The target is the probable Kef-type transport system accessory protein.

Target sequence: MPVRESDLPNVGRKYELDLAAGGRLSVVIGHDGTRTLYRQRDAGEDAERVAELTGEEARQFGAVLGGAYFQPAESETADVPVGDARIEWYDVTADSPLAGNSVGHSAIRAETGATLLAIQRGSDTIANPGAGEVIEAGDVLVTLGTRDEQRELQQRVNKDSDA

Starting minibinder sequence: SNIIKAIESRLLEIHRNSDDPLDKRYAKSFLIIMYELMERYGDGDDPYTESIFRQILESRKLRFPKYN

Backbone model:
Amino acid sequence: MPVRESDLPNVGRKYELDLAAGGRLSVVIGHDGTRTLYRQRDAGEDAERVAELTGEEARQFGAVLGGAYFQPAESETADVPVGDARIEWYDVTADSPLAGNSVGHSAIRAETGATLLAIQRGSDTIANPGAGEVIEAGDVLVTLGTRDEQRELQQRVNKDSDA
Amino acid sequence: SNIIKAIESRLLEIHRNSDDPLDKRYAKSFLIIMYELMERYGDGDDPYTESIFRQILESRKLRFPKYN
Repeated sequence: MPVRESDLPNVGRKYELDLAAGGRLSVVIGHDGTRTLYRQRDAGEDAERVAELTGEEARQFGAVLGGAYFQPAESETADVPVGDARIEWYDVTADSPLAGNSVGHSAIRAETGATLLAIQRGSDTIANPGAGEVIEAGDVLVTLGTRDEQRELQQRVNKDSDA
Repeated sequence: SNIIKAIESRLLEIHRNSDDPLDKRYAKSFLIIMYELMERYGDGDDPYTESIFRQILESRKLRFPKYN
């Protein structure tokens, strides 16, 4: 996501970056050269003032952030971003292809990569559902997986015959 | 029965026993969230508290107090 820039007349310029892990960092570079850093942790929250830096402090810490002093090994990109994983709840409707099939025959993990965590059945909970557990209409599947894995699972839970 | 405790139990199993390093890392991240929620709201057994747990787990966002 690119850095957005906007003018703040009588103050300076604001730069904003949406973070992959969620939230937003902002800096206001004042006409006096100071940098005021802000953080929004969630959508809808006011920005929290984190720090005020002199231009010199910002230059030096910016060099640190940019890797001038320490650069981790190139395999840092091999550490898959864990912020992409999510837990999702899926309602199993009577029309679902999964209804009436065991967990094993549904092959959720093998087909999507997502992991079934639990099944909610009304007020009951099926913890650690085994391969022999039969998925029923009205169940809620609680699953863990990446965005792509969850997208694939959603399609299978609600798949029509031509998808 | 408590769906939040069931989710925690499975995440613990994945964290400890999975042969997939990504699954282990994901499970650890969500366990941190789960433990903060349980500290704040207890075991999440009533429908209101369960709804809060679900919203936070789905968003993967929580304001953490600074932990040591």

Every structure and binding outcome here is predicted by computation, not measured.

## Variant 1: positions 36 and 56

The starting design is the first baseline. Binder Glu36 in helix 2 and Ile56 in helix 3 make no lasting target contact. Are Glu36 to Ala and Ile56 to Tyr together a gain, a loss or a wash?

Result: A large predicted loss. The binder can no longer be placed reliably on the target, which the contacts do not explain.

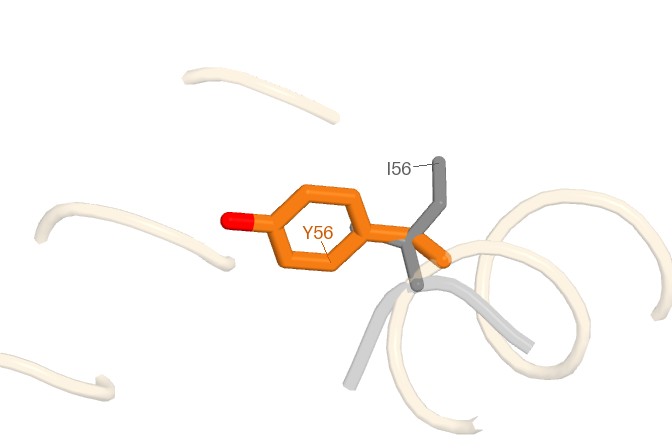
Ile56 to Tyr on the baseline pose, with old side chains gray, new ones orange and target residues blue, though none is near enough to draw here. The close-ups each come from a single predicted structure, whose polar contacts are dashed; the text goes by what most predictions agree on, which may be fewer bonds.

## Variant 2: positions 25 and 60

Binder Arg25 forms a salt bridge with target Asp79, and the binder's loop residue Arg60 hydrogen-bonds to the backbone of target Gly83 and Ala85. Would Arg25 to Met with Arg60 to Tyr give a better binder?

Result: No, a far worse one is predicted, with no dependable binding arrangement. Losing those polar links may matter, but the swaps cannot be judged separately.

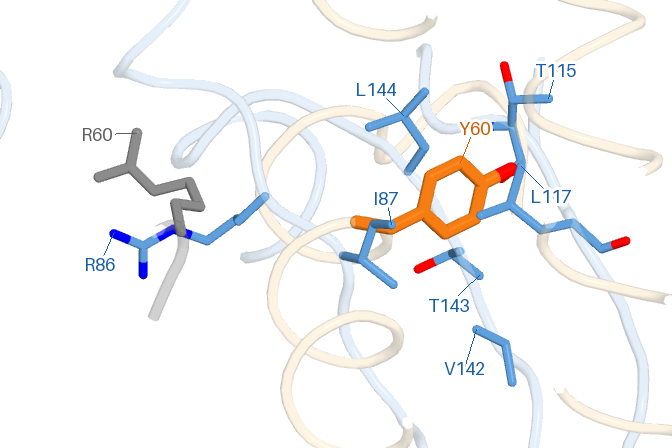
Arg60 to Tyr on the baseline pose, near target Arg86, Ile87 and Leu144.

## Variant 3: positions 6, 10 and 50

Binder Ala6 and Arg10, in helix 1, rest on target Ala127 and Leu117 respectively, while binder Glu50 hydrogen-bonds to target Gln120. Which way does affinity move with Ala6 to Leu, Arg10 to Ala and Glu50 to Asp?

Result: Predicted affinity moves sharply downward, and the new contacts are uncertain. Crowding at 6, lost packing at 10 or shorter reach at 50 could each contribute.

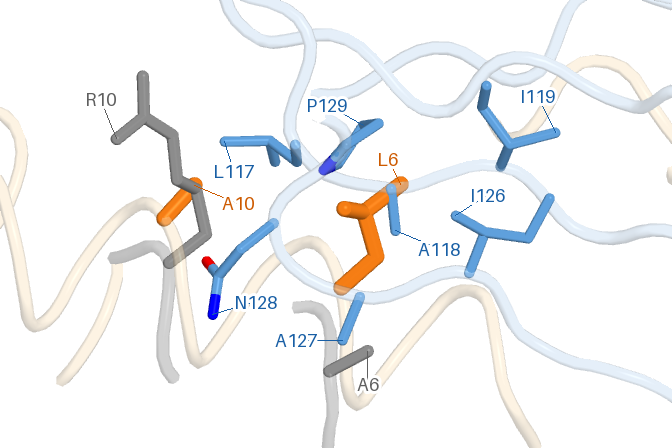
Ala6 to Leu and Arg10 to Ala on the baseline pose, near target Leu117 and Ala127.

## Variant 4: positions 26 and 30

In helix 2, binder Tyr26 lies against target Val82, Ala85 and Thr146, and binder Phe30 against target Ala85, Arg86, Ile87 and Leu144. Does binding rise after Tyr26 to Glu and Phe30 to Tyr?

Result: No, modelled binding falls steeply, and no clear complex emerges. A charge and a hydroxyl may be poor additions to this largely nonpolar patch.

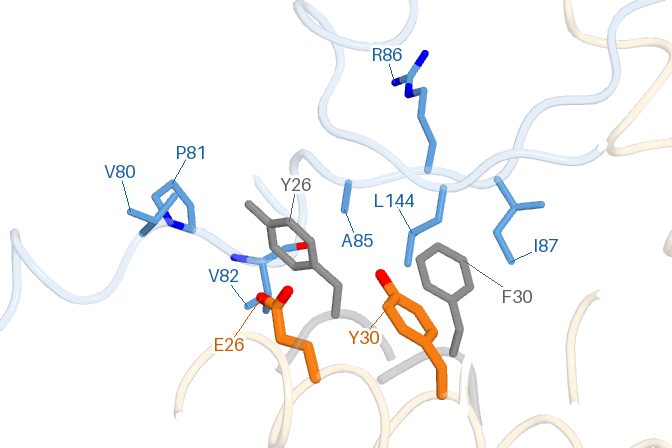
Tyr26 to Glu and Phe30 to Tyr on the baseline pose, near target Val82, Ala85 and Leu144.

## Variant 5: positions 1, 6 and 54

Binder Ser1 hydrogen-bonds to the backbone of target Ser123 and Thr125, while binder Ala6 and Arg54 touch target Ala127 and Trp89 respectively. Ser1 to Thr, Ala6 to Tyr and Arg54 to Phe: gain, loss or wash?

Result: A heavy computed loss, leaving the binder's position in doubt. Tyrosine may be too bulky at 6, though any of the swaps could be responsible.

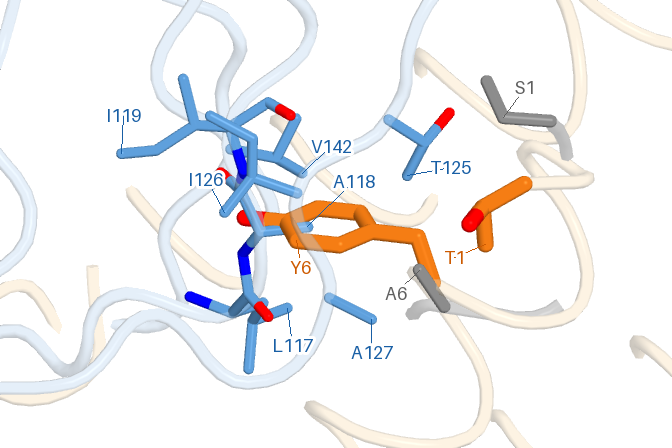
Ser1 to Thr and Ala6 to Tyr on the baseline pose, near target Thr125 and Ala127.

## Variant 6: position 61

Binder Lys61 sits in a loop without any consistent target partner. Would ordering Lys61 to Gly get you a better binder?

Result: No, it is expected to bind far worse, and it finds no convincing placement. Glycine might loosen the loop, but the contacts offer no explanation.

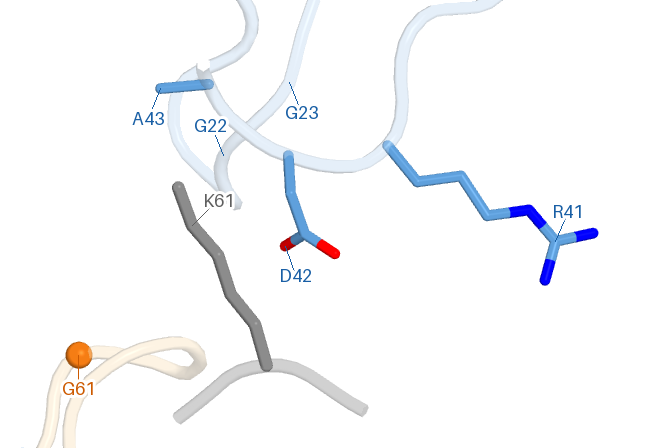
Lys61 to Gly on the baseline pose, with target Arg41, Asp42 and Ala43.

## Variant 7: position 3

Binder Ile3, in helix 1, nestles against target Gln120, Thr125 and Val142. In which direction does Ile3 to Val move affinity?

Result: Far downward in the prediction, with the interface unresolved. Valine is only one carbon smaller, so this spot may need isoleucine's full nonpolar reach.

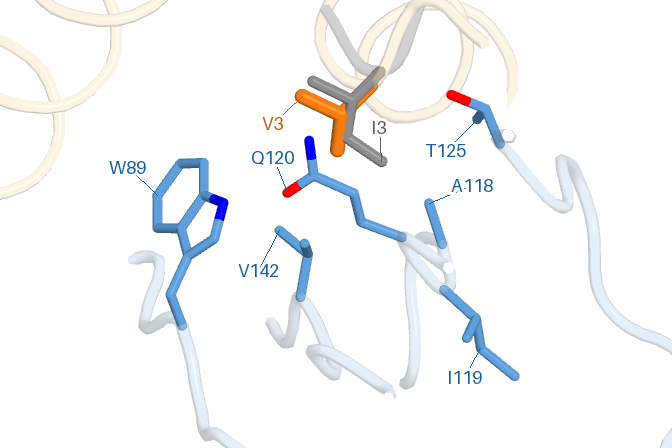
Ile3 to Val on the baseline pose, near target Gln120, Thr125 and Val142.

## Variant 8: position 54

Binder Arg54, in helix 3, lies against target Trp89. Does binding rise after Arg54 to Gly?

Result: No, predicted binding drops sharply, and no trustworthy complex remains. Glycine has no side chain to cover the tryptophan ring and may also weaken the helix.

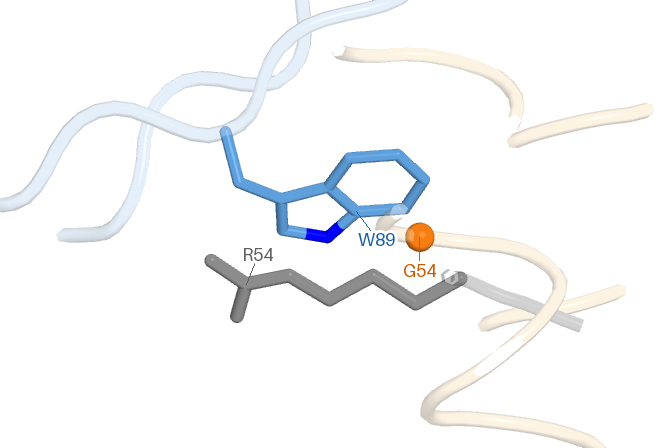
Arg54 to Gly on the baseline pose, beside target Trp89.

## Variant 9: positions 13, 22 and 57

Binder Glu13 grazes target Asn128, binder Leu22 has no regular partner, and binder Leu57 touches target Trp89. Are Glu13 to Trp, Leu22 to Val and Leu57 to Ile a gain, a loss or a wash?

Result: A large modelled loss, without a reliable interface. Valine and isoleucine branch near the backbone and suit helices less than leucine does, but no single cause is isolated.

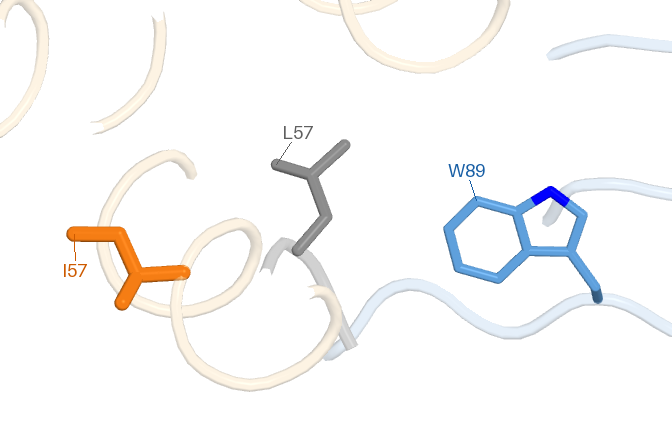
Leu57 to Ile, beside target Trp89.

## Variant 10: position 10

Binder Arg10 rests on Leu117, in a target strand. Would Arg10 to Tyr make a better binder than the baseline?

Result: No, a much worse one is predicted, its placement unclear. Arginine's long, flexible chain may fit here in a way a rigid ring cannot. The starting design remains the baseline.

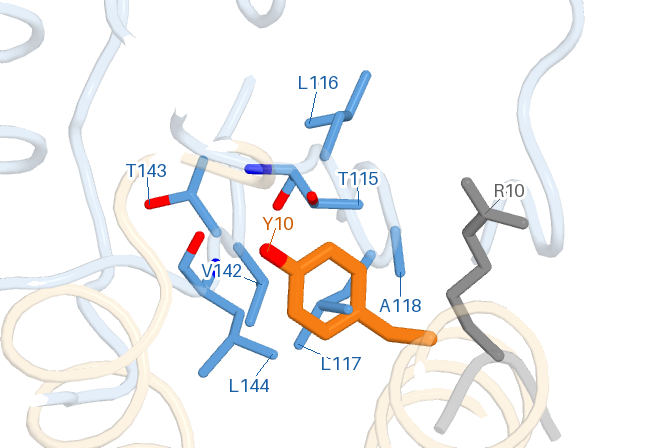
Arg10 to Tyr on the baseline pose, near target Thr115, Leu117 and Leu144.

## Variant 11: positions 26, 56 and 58

Binder Tyr26 touches target Val82, Ala85 and Thr146, while binder Ile56 has no lasting contact. Binder Glu58 touches target Trp89 and sits near the like charge of target Glu88. Where does affinity go with Tyr26 to Ile, Ile56 to Tyr and Glu58 to Ser?

Result: Predicted affinity moves upward, and all three swaps enter the baseline.

Ile26 meets target Val82, Ala85 and Leu144, and Tyr56 makes no regular contact. Ser58 hydrogen-bonds to the backbone of target Ile87, as does the backbone of binder Leu57. Binder Arg60 loses its hydrogen bonds to the target backbone, and binder Ile3 its packing against target Thr125. Less charge repulsion, the new bonds and a better nonpolar fit may all help, though no one swap can be credited.

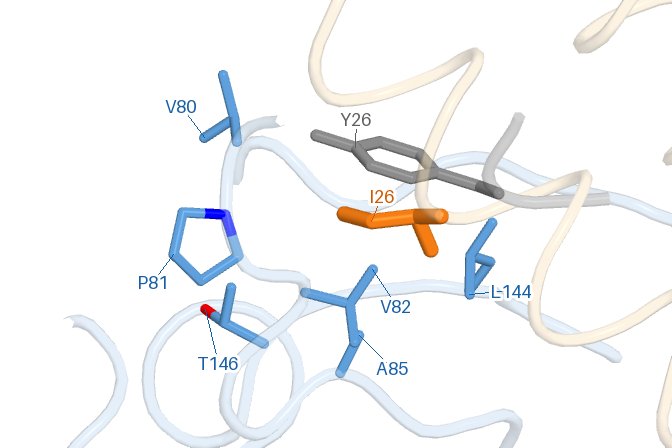
Tyr26 to Ile, near target Val82, Ala85, Leu144 and Thr146.

## Variant 12: position 30

Binder Phe30 sits against target Ala85, Arg86, Ile87 and Leu144. Does binding rise after Phe30 to Tyr alone?

Result: No, computed binding falls, and the baseline keeps Phe30. Tyrosine retains those neighbours and adds a hydrogen bond to the backbone of target Ala85. That bond may not repay the cost of taking the hydroxyl out of water.

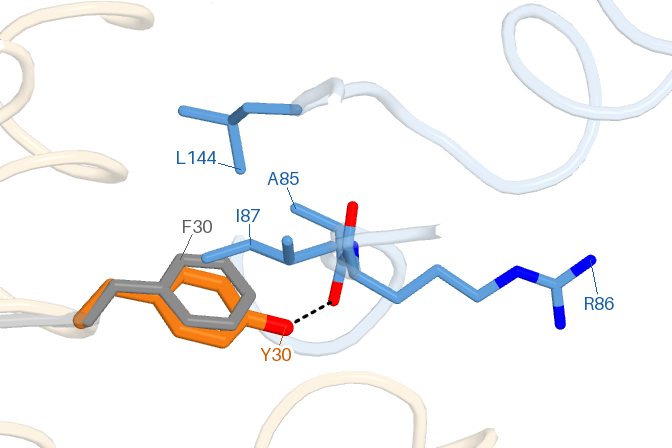
Phe30 to Tyr near target Ala85, Arg86, Ile87 and Leu144, with the old binder laid onto the new pose.

## Variant 13: position 23

Binder Asp23, in helix 2, forms a salt bridge with target Arg109. Would Asp23 to Leu give a better binder?

Result: Yes, a better binder is predicted, and Leu23 joins the baseline. It only brushes target Arg109, Thr115 and Leu144, while binder Leu22 loses its packing against target Val80. The salt bridge may be dispensable because binder Asp20 also pairs with target Arg109, and leucine may favor the helix more than aspartate does.

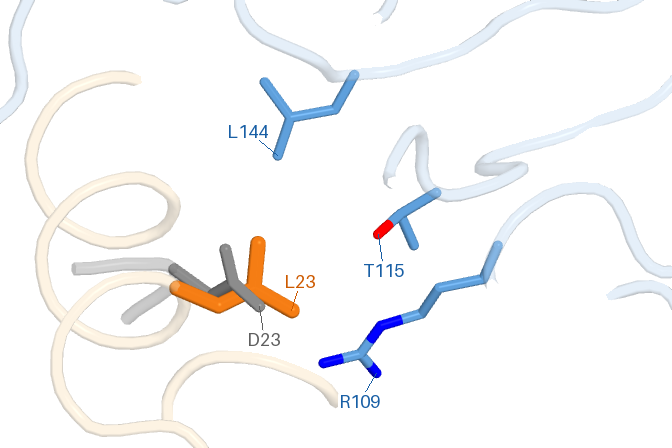
Asp23 to Leu, near target Arg109, Thr115 and Leu144.

## Variant 14: position 22

Binder Leu22 now skims the target loop at Val80, Pro81 and Val82. Is Leu22 to Phe a gain, a loss or a wash?

Result: A predicted wash, so Leu22 stays. Phe22 finds no lasting partner, the binder shifts, and its Arg25 loses hydrogen bonds to the backbone of target Ala78 and Val80. Those bonds appear to contribute little.

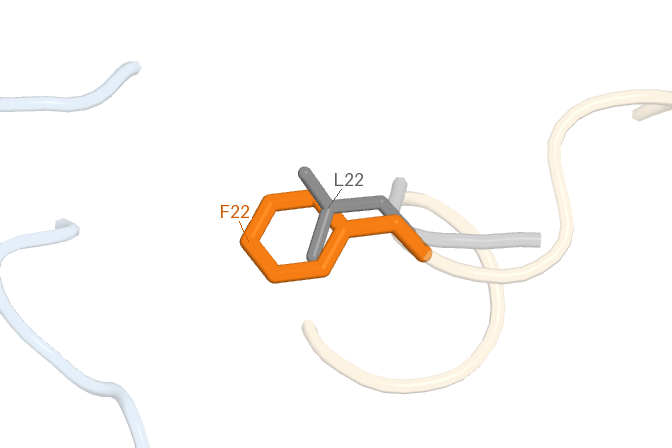
Leu22 to Phe, with the old binder laid onto the new pose and no target residue near enough to draw.

## Variant 15: positions 3, 25 and 60

Binder Ile3 touches target Gln120 and Val142, binder Arg25 hydrogen-bonds to the backbone of target Ala78 and Val80, and binder Arg60 lies against target Arg86. Which way does affinity move with Ile3 to Gln, Arg25 to Phe and Arg60 to Tyr?

Result: Modelled affinity moves steeply downward, with no dependable complex, and the baseline holds. Losing Ile3 is a plausible cause given variant 7, although Tyr60 also features in the loss in variant 2.

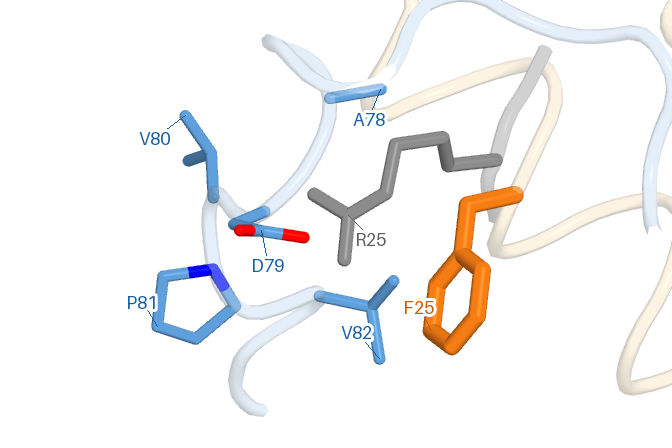
Arg25 to Phe on the baseline pose, near target Ala78, Asp79 and Val80.

## Variant 16: positions 36 and 60

Binder Glu36 has no consistent target contact, and binder Arg60 rests against target Arg86. Does binding rise after Glu36 to Ala and Arg60 to Gly?

Result: Yes, predicted binding rises, and both swaps enter the baseline. Ala36 still has no partner, Gly60 lightly touches target Val82 and Ala85, and binder Arg25 loses its bonds to target Ala78 and Val80.

Removing a positive charge beside target Arg86 may help, as may alanine's preference for helices, but the effects are not separated. The baseline now holds both swaps from variant 1, so their effect seems to depend on the surrounding sequence.

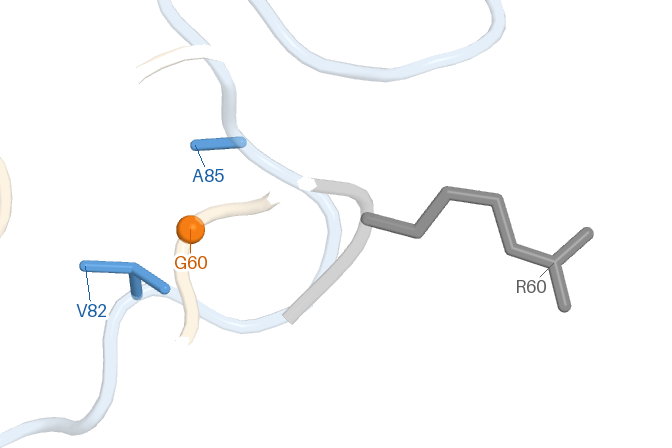
Arg60 to Gly near target Val82 and Ala85, with the old binder laid onto the new pose.

## Variant 17: position 54

Binder Arg54 still lies against target Trp89. Arg54 to Phe on its own: gain, loss or wash?

Result: A large predicted loss, so Arg54 stays. Phe54 also touches the tryptophan, but the binder shifts. Since glycine fares badly here too, arginine may supply something both lack, such as the attraction of a positive charge to an aromatic ring.

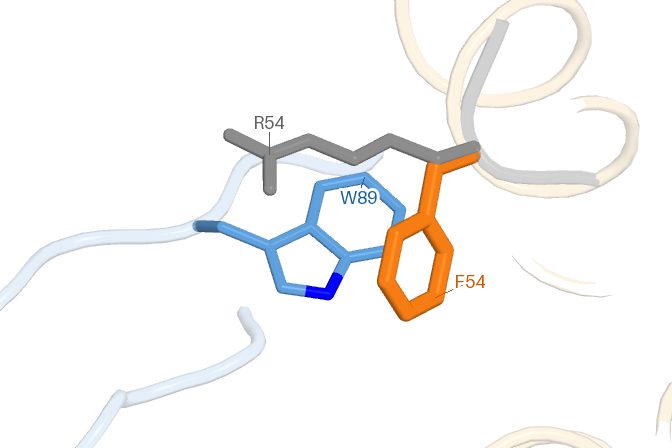
Arg54 to Phe beside target Trp89, with the old binder laid onto the new pose.

## What the predictions favor

The best design is variant 16, predicted to bind far better than the start, with a confidently modelled interface. It carries Asp23 to Leu, Tyr26 to Ile, Glu36 to Ala, Ile56 to Tyr, Glu58 to Ser and Arg60 to Gly.

Final sequence: SNIIKAIESRLLEIHRNSDDPLLKRIAKSFLIIMYALMERYGDGDDPYTESIFRQYLSSGKLRFPKYN

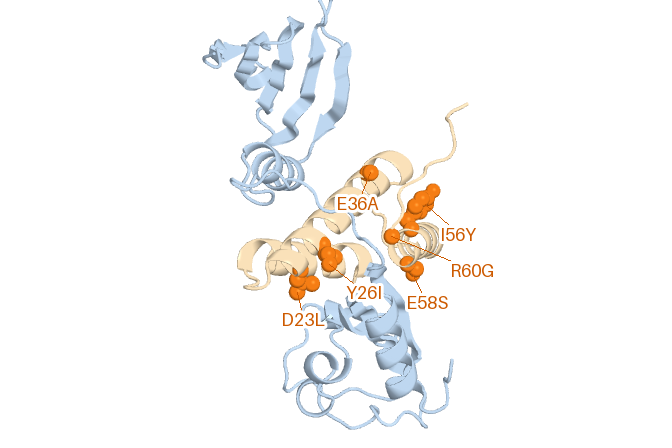
The final complex, with the target pale blue, the binder pale orange and the side chains that differ from the start as orange spheres.

The predictions favor nonpolar cover for the target's strands. Binder Ile3 and Ile7 meet target Val142, binder Leu11 meets target Leu117, and binder Ile26 and Phe30 share target Ala85 and Leu144. Arginine is preferred at binder position 10, against target Leu117, and at 54, against target Trp89.

Polar links complete the interface. Binder Ser1 bonds to the backbone of target Ser123 and Thr125, binder Asp20 pairs with target Arg109, and binder Leu57 and Ser58 bond to the backbone of target Ile87. Leucine is favored over aspartate at binder position 23. Small, uncharged residues look suitable at 58 and 60, though that evidence comes from combined swaps.

The predictions argue against shortening Ile3, adding a hydroxyl to Phe30, or putting tyrosine at 10, glycine or phenylalanine at 54, or glycine at 61. More tentatively, they discourage like charges beside target Arg86 and Glu88.